# Recognizing the strands and loops of an AA1-like domain

The surface covered by this binder was a stretch of β-strand with neighbouring loops on an AA1-like domain-containing protein from Sordariales. It mixed small hydrophobic side chains, exposed backbone and arginines. An 82-residue minibinder lay across it, using its first two helices.

Target sequence: MHFTTFLLSSLVGICAAASSSTCTPDSYKNITSFILREYEIETIGSDSRLRGTLSVENPGTGDIYKLDRIGISVGGGVWSVCVAGRDAPLPSELVRCQYLIERRSKRIGFRFQWYCDSLLFDATVIGDLPTEICVAKTPATADGVTQTCSLPAEQKEVLLSVENIYWEEVGQTE

Starting binder: MDKKYLIAMYLFLLQLEDLTDDQKQKVIGPITEVYDEFIDEYVAGKMNVDVALEYFNEMADIFKENIGVEADLTKVLETLKQ

Every structure and binding outcome described here was predicted by computation, and none was measured. Each round made replacements in the binder and compared the result with the baseline, the best design up to that point.

## 1. Y35Q and I39L

Replacing two helix 2 residues, Y35Q and I39L, was predicted to diminish binding severely. Binder Y35 had rested against target V81, R96 and Q98 and hydrogen-bonded to the backbone of C97, while binder I39 met target V95 and R96. The variant could not be placed reliably. Losing the aromatic ring and reshaping the nearby aliphatic side chain were both plausible causes, and the round did not separate them.

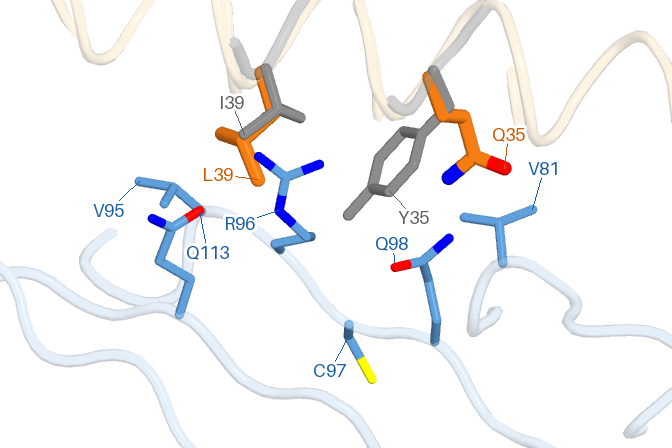
Y35Q and I39L are laid onto the earlier pose near target V81, V95, R96 and Q98, with old side chains gray, new ones orange and target residues blue. In every panel, a dashed line is a polar contact in that particular model; a bond that most other predictions lack is treated as absent in the text.

## 2. L14F

L14F, in helix 1, left predicted binding about level. The leucine had only grazed target V83, whereas phenylalanine reached V83, A84 and R86. Binder Y10 meanwhile traded target A84 for L90. The extra contact brought no clear benefit, and leucine stayed.

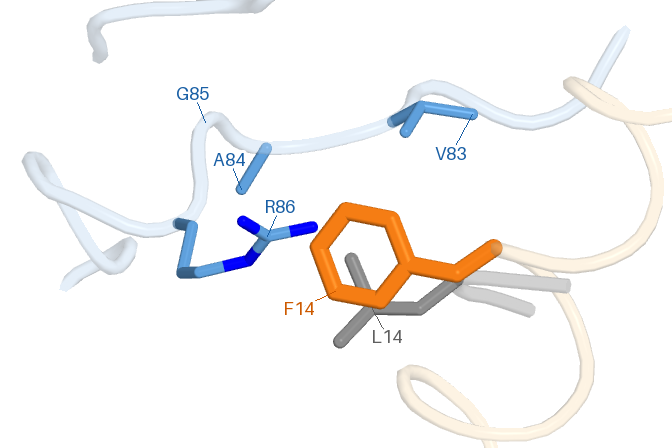
L14F is shown with target V83, A84, G85 and R86.

## 3. K3L

With K3L, the design came out far behind in the prediction. The lysine, early in helix 1, had lain against target S92, and the leucine variant had no dependable pose. That modest contact hardly explained the loss, although a charged, flexible side chain may have suited this polar edge better than a hydrophobic one.

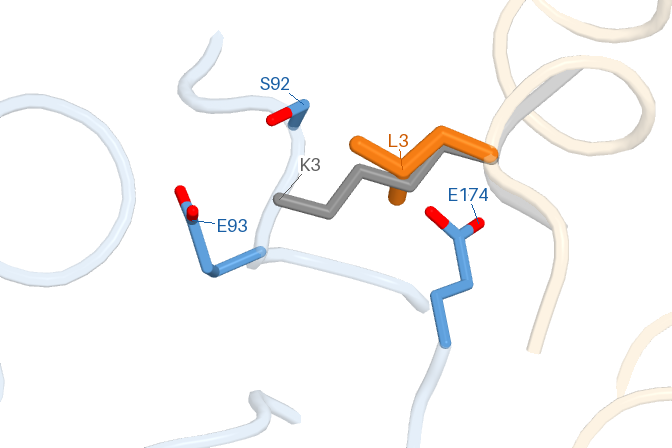
K3L is overlaid on the earlier pose beside target S92, E93 and E174.

## 4. E17L

E17L made a much poorer predicted binder. The helix 1 glutamate had touched target R69 and V83. Leucine removed a negative charge near an arginine, but with no trustworthy model of the variant complex, the cause remained open. The starting design was still the baseline.

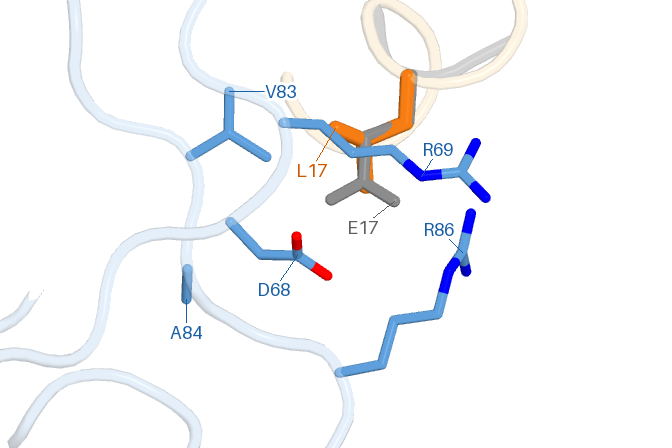
E17L is superimposed on the earlier pose among target D68, R69, V83 and R86.

## 5. K24F

The helix 2 replacement K24F outperformed the baseline in silico. Lysine had just brushed target R69 and G71, while phenylalanine settled against G71. Glycine leaves its backbone open to a flat ring, and removing a positive charge near R69 may also have helped. Elsewhere, binder T32 gained contact with target V81, while binder Y10 and Y35 lost target A84 and Q98, respectively. K24F was carried forward.

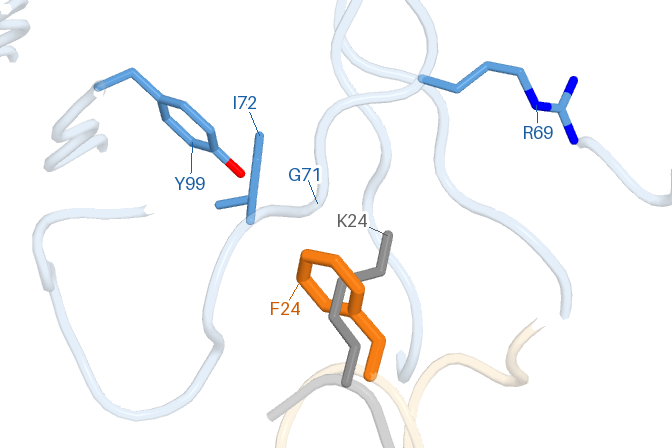
K24F is shown with target R69, G71, I72 and Y99.

## 6. F24T and Y35L

Together, F24T and Y35L underperformed badly in silico, leaving no credible pose. Binder F24 had covered target G71, and binder Y35 had met target V81 and R96 while hydrogen-bonding to the C97 backbone. Both rings were removed at once, so neither replacement could be blamed alone. As in round 1, however, a large loss accompanied the removal of Y35.

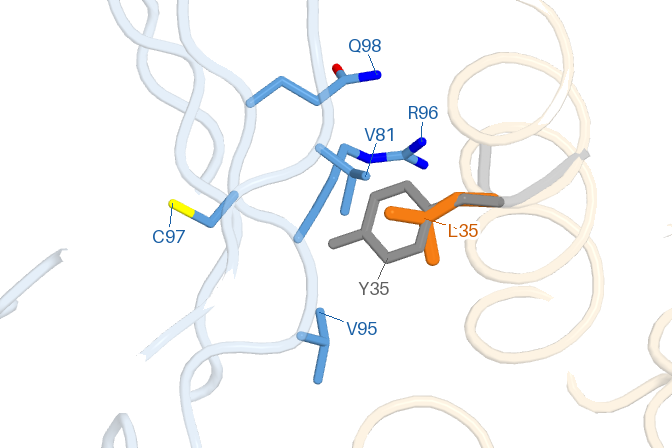
Y35L is laid onto the earlier pose beside target V81, V95, R96, C97 and Q98.

## 7. D36S

D36S, in helix 2, was predicted to boost binding. Aspartate had formed a salt bridge and a backbone hydrogen bond with target R96, plus a hydrogen bond to Q98. Serine simply hydrogen-bonded to R96, and binder Y35 regained contact with target Q98. The smaller side chain may have let its neighbour sit better, outweighing the lost charge pair. D36S joined the baseline.

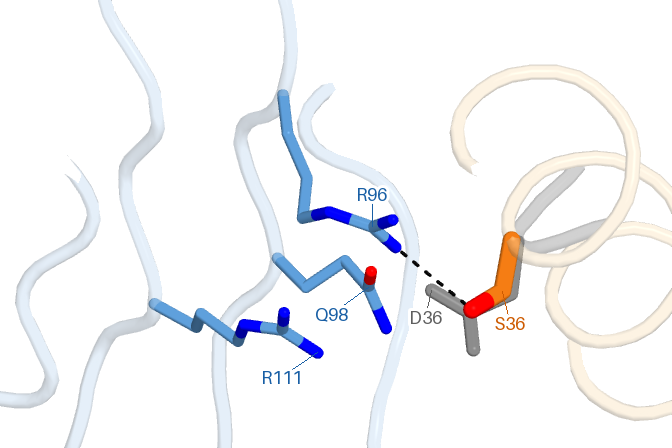
D36S is shown with target R96, Q98 and R111.

## 8. Y10R and E17L

The helix 1 pair Y10R and E17L came out ahead in the prediction. Binder Y10 had lacked a steady partner, but arginine lay along target L90 and hydrogen-bonded to the backbone of L90, P91 and L94, a natural role for a long side chain rich in donors. Binder E17 had by then touched only target V83. Leucine contacted D68, R69, V83 and R86, and made a backbone hydrogen bond with R69.

Both replacements were kept. E17L alone had fared far worse in round 4, so its effect apparently depended on context, whether that came from R10 or from the F24 and S36 adopted since. Neither member of the pair could take sole credit.

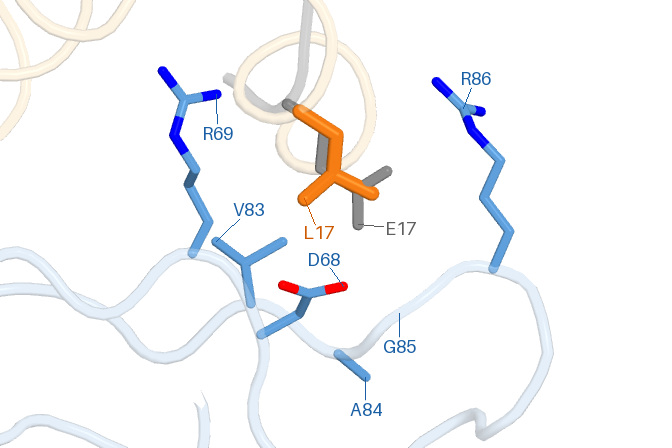
E17L is shown among target D68, R69, V83 and R86.

## 9. L14Q

Predicted binding was essentially unchanged by L14Q. The leucine had skimmed target A84 and R86, while glutamine lay against R86 and formed a backbone hydrogen bond with it. Together with round 2, this suggested a tolerant position, and L14 remained.

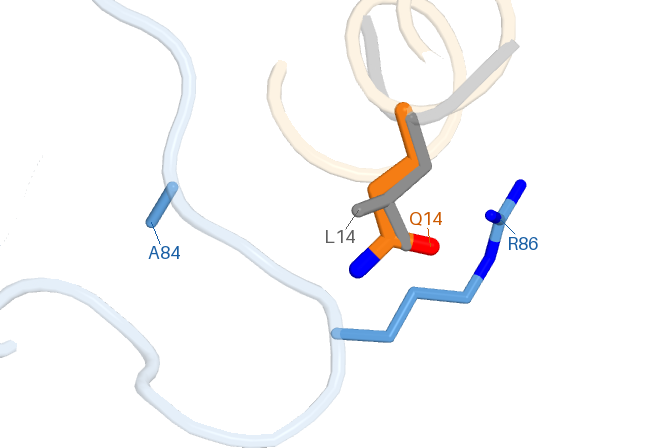
L14Q is shown beside target A84 and R86.

## 10. D21Q

D21Q, near the start of helix 2, ran roughly even with the baseline in silico. The aspartate had formed salt bridges with target R51 and R69 but also sat near the like-charged D47. Glutamine merely grazed target S48 and R49, and binder T20 lost its backbone hydrogen bond with target R69. Relief from repulsion may have offset the lost attraction. D21 was retained.

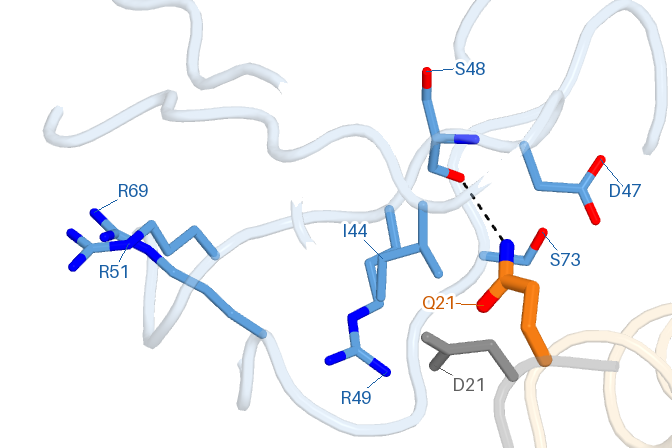
D21Q is shown with target D47, S48, R49, R51 and R69.

## 11. Q25K

Q25K gave neither a better nor a poorer predicted binder. The helix 2 glutamine had leaned on target R49, whereas lysine found no lasting partner. That contact seemed to contribute little, and the baseline stood.

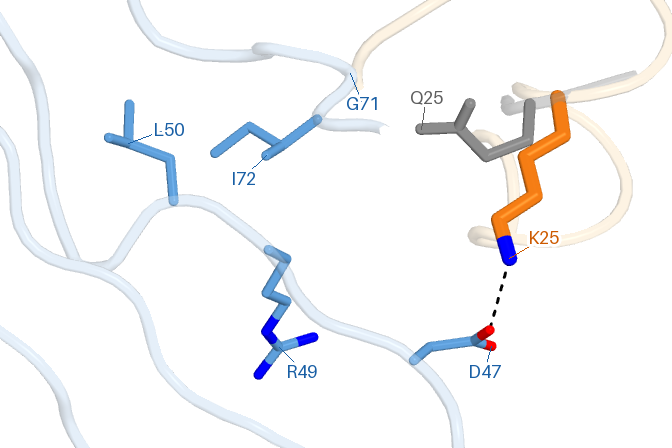
Q25K is shown near target D47, R49, L50 and G71.

## 12. D22E

Lengthening an acidic side chain with D22E made no clear difference to the prediction. Neither residue engaged the target consistently from this helix 2 position, and the charge was preserved. The replacement was not adopted.

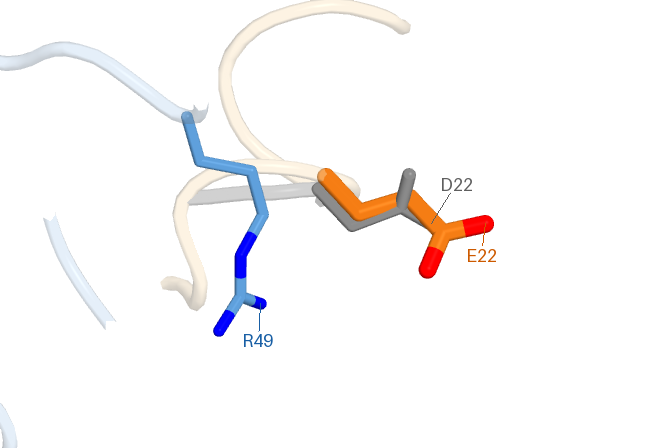
D22E is shown with target R49.

## 13. D21I

D21I was predicted to diminish binding sharply. It removed the salt bridges with target R51 and R69, and no reliable pose emerged. Glutamine had given up those same bridges at little cost, so charge loss alone was an inadequate explanation. More probably, a hydrophobic, β-branched side chain fitted poorly among these charged residues or at the start of the helix. Aspartate stayed.

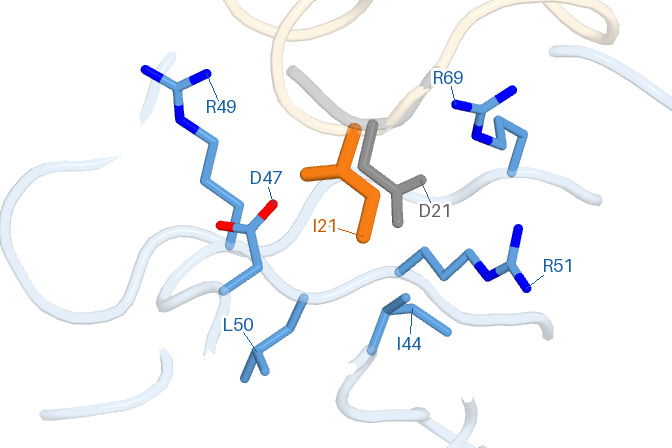
D21I is overlaid on the earlier pose among target D47, R49, R51 and R69.

## 14. I28V

With I28V, the design held level in the prediction. Both side chains rested against target S80 from helix 2, suggesting that isoleucine's extra carbon was dispensable. The baseline kept I28.

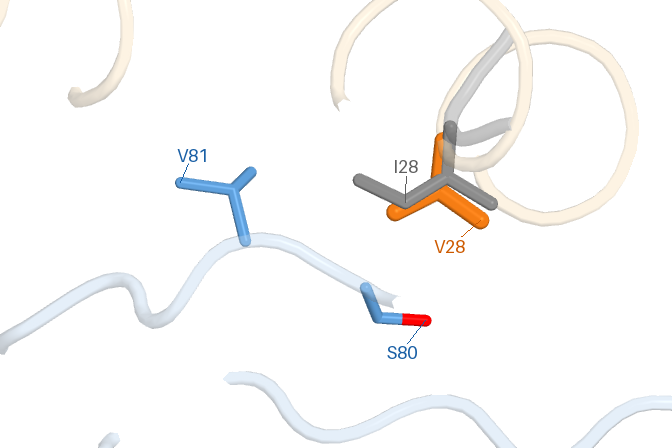
I28V is shown beside target S80 and V81.

## 15. K3R

K3R performed much like the baseline in silico and was not kept. Lysine by now made only glancing contact with target S92, and arginine met it more fully. Set beside K3L, this suggested that a long, positively charged side chain mattered more than the closeness of that contact.

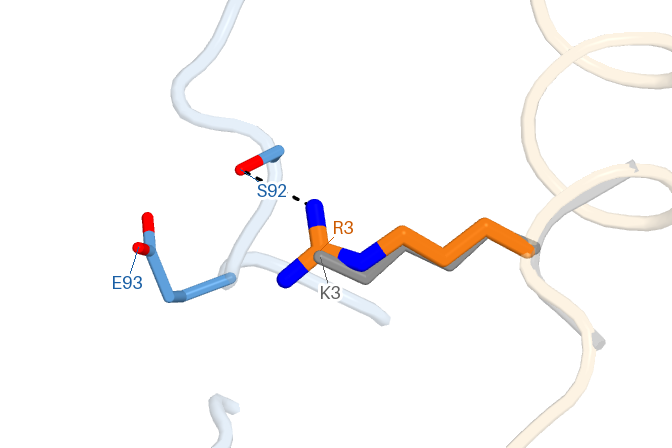
K3R is shown beside target S92 and E93.

## The resulting design and the target's preferences

The best design was the baseline established in round 8, carrying Y10R, E17L, K24F and D36S. It was a far better predicted binder than the starting design, and its interface was modelled with confidence.

Final binder: MDKKYLIAMRLFLLQLLDLTDDQFQKVIGPITEVYSEFIDEYVAGKMNVDVALEYFNEMADIFKENIGVEADLTKVLETLKQ

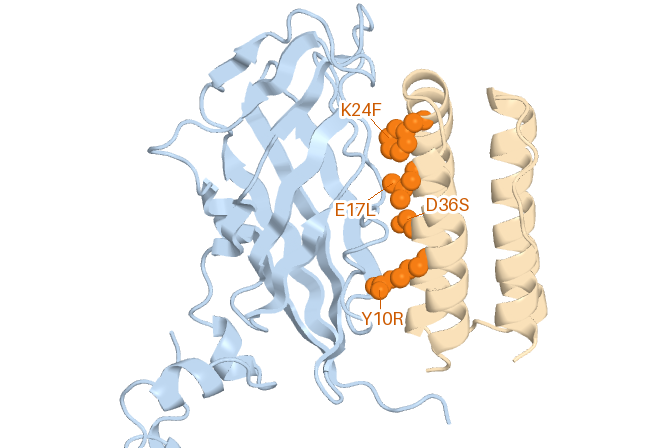
The whole final complex is shown with the target pale blue, the binder pale orange and side chains that differ from the start as orange spheres.

Along helix 2, the predictions favored an aromatic ring at binder position 24 over target G71, and a small polar residue at 36 beside target R96. They also supported keeping binder Y35 and I39 against the target's V95–Q98 strand, though these were only ever changed alongside another position. Binder T32 hydrogen-bonded to the target V81 backbone and binder D40 paired with target R96, but neither was varied.

Along helix 1, the predictions favored arginine at binder position 10, reaching the backbone of the target's L90–L94 loop, combined with leucine at 17 beside target R69 and V83. Binder position 3 suited lysine or arginine, and position 21 suited aspartate or glutamine. Positions 14, 22, 25 and 28 tolerated the alternatives tried.

The predictions disfavored leucine at 3, isoleucine at 21, both paired replacements that removed Y35, and E17L on its own in the starting design. Added contacts did not guarantee a predicted gain, nor did a lost salt bridge guarantee a penalty.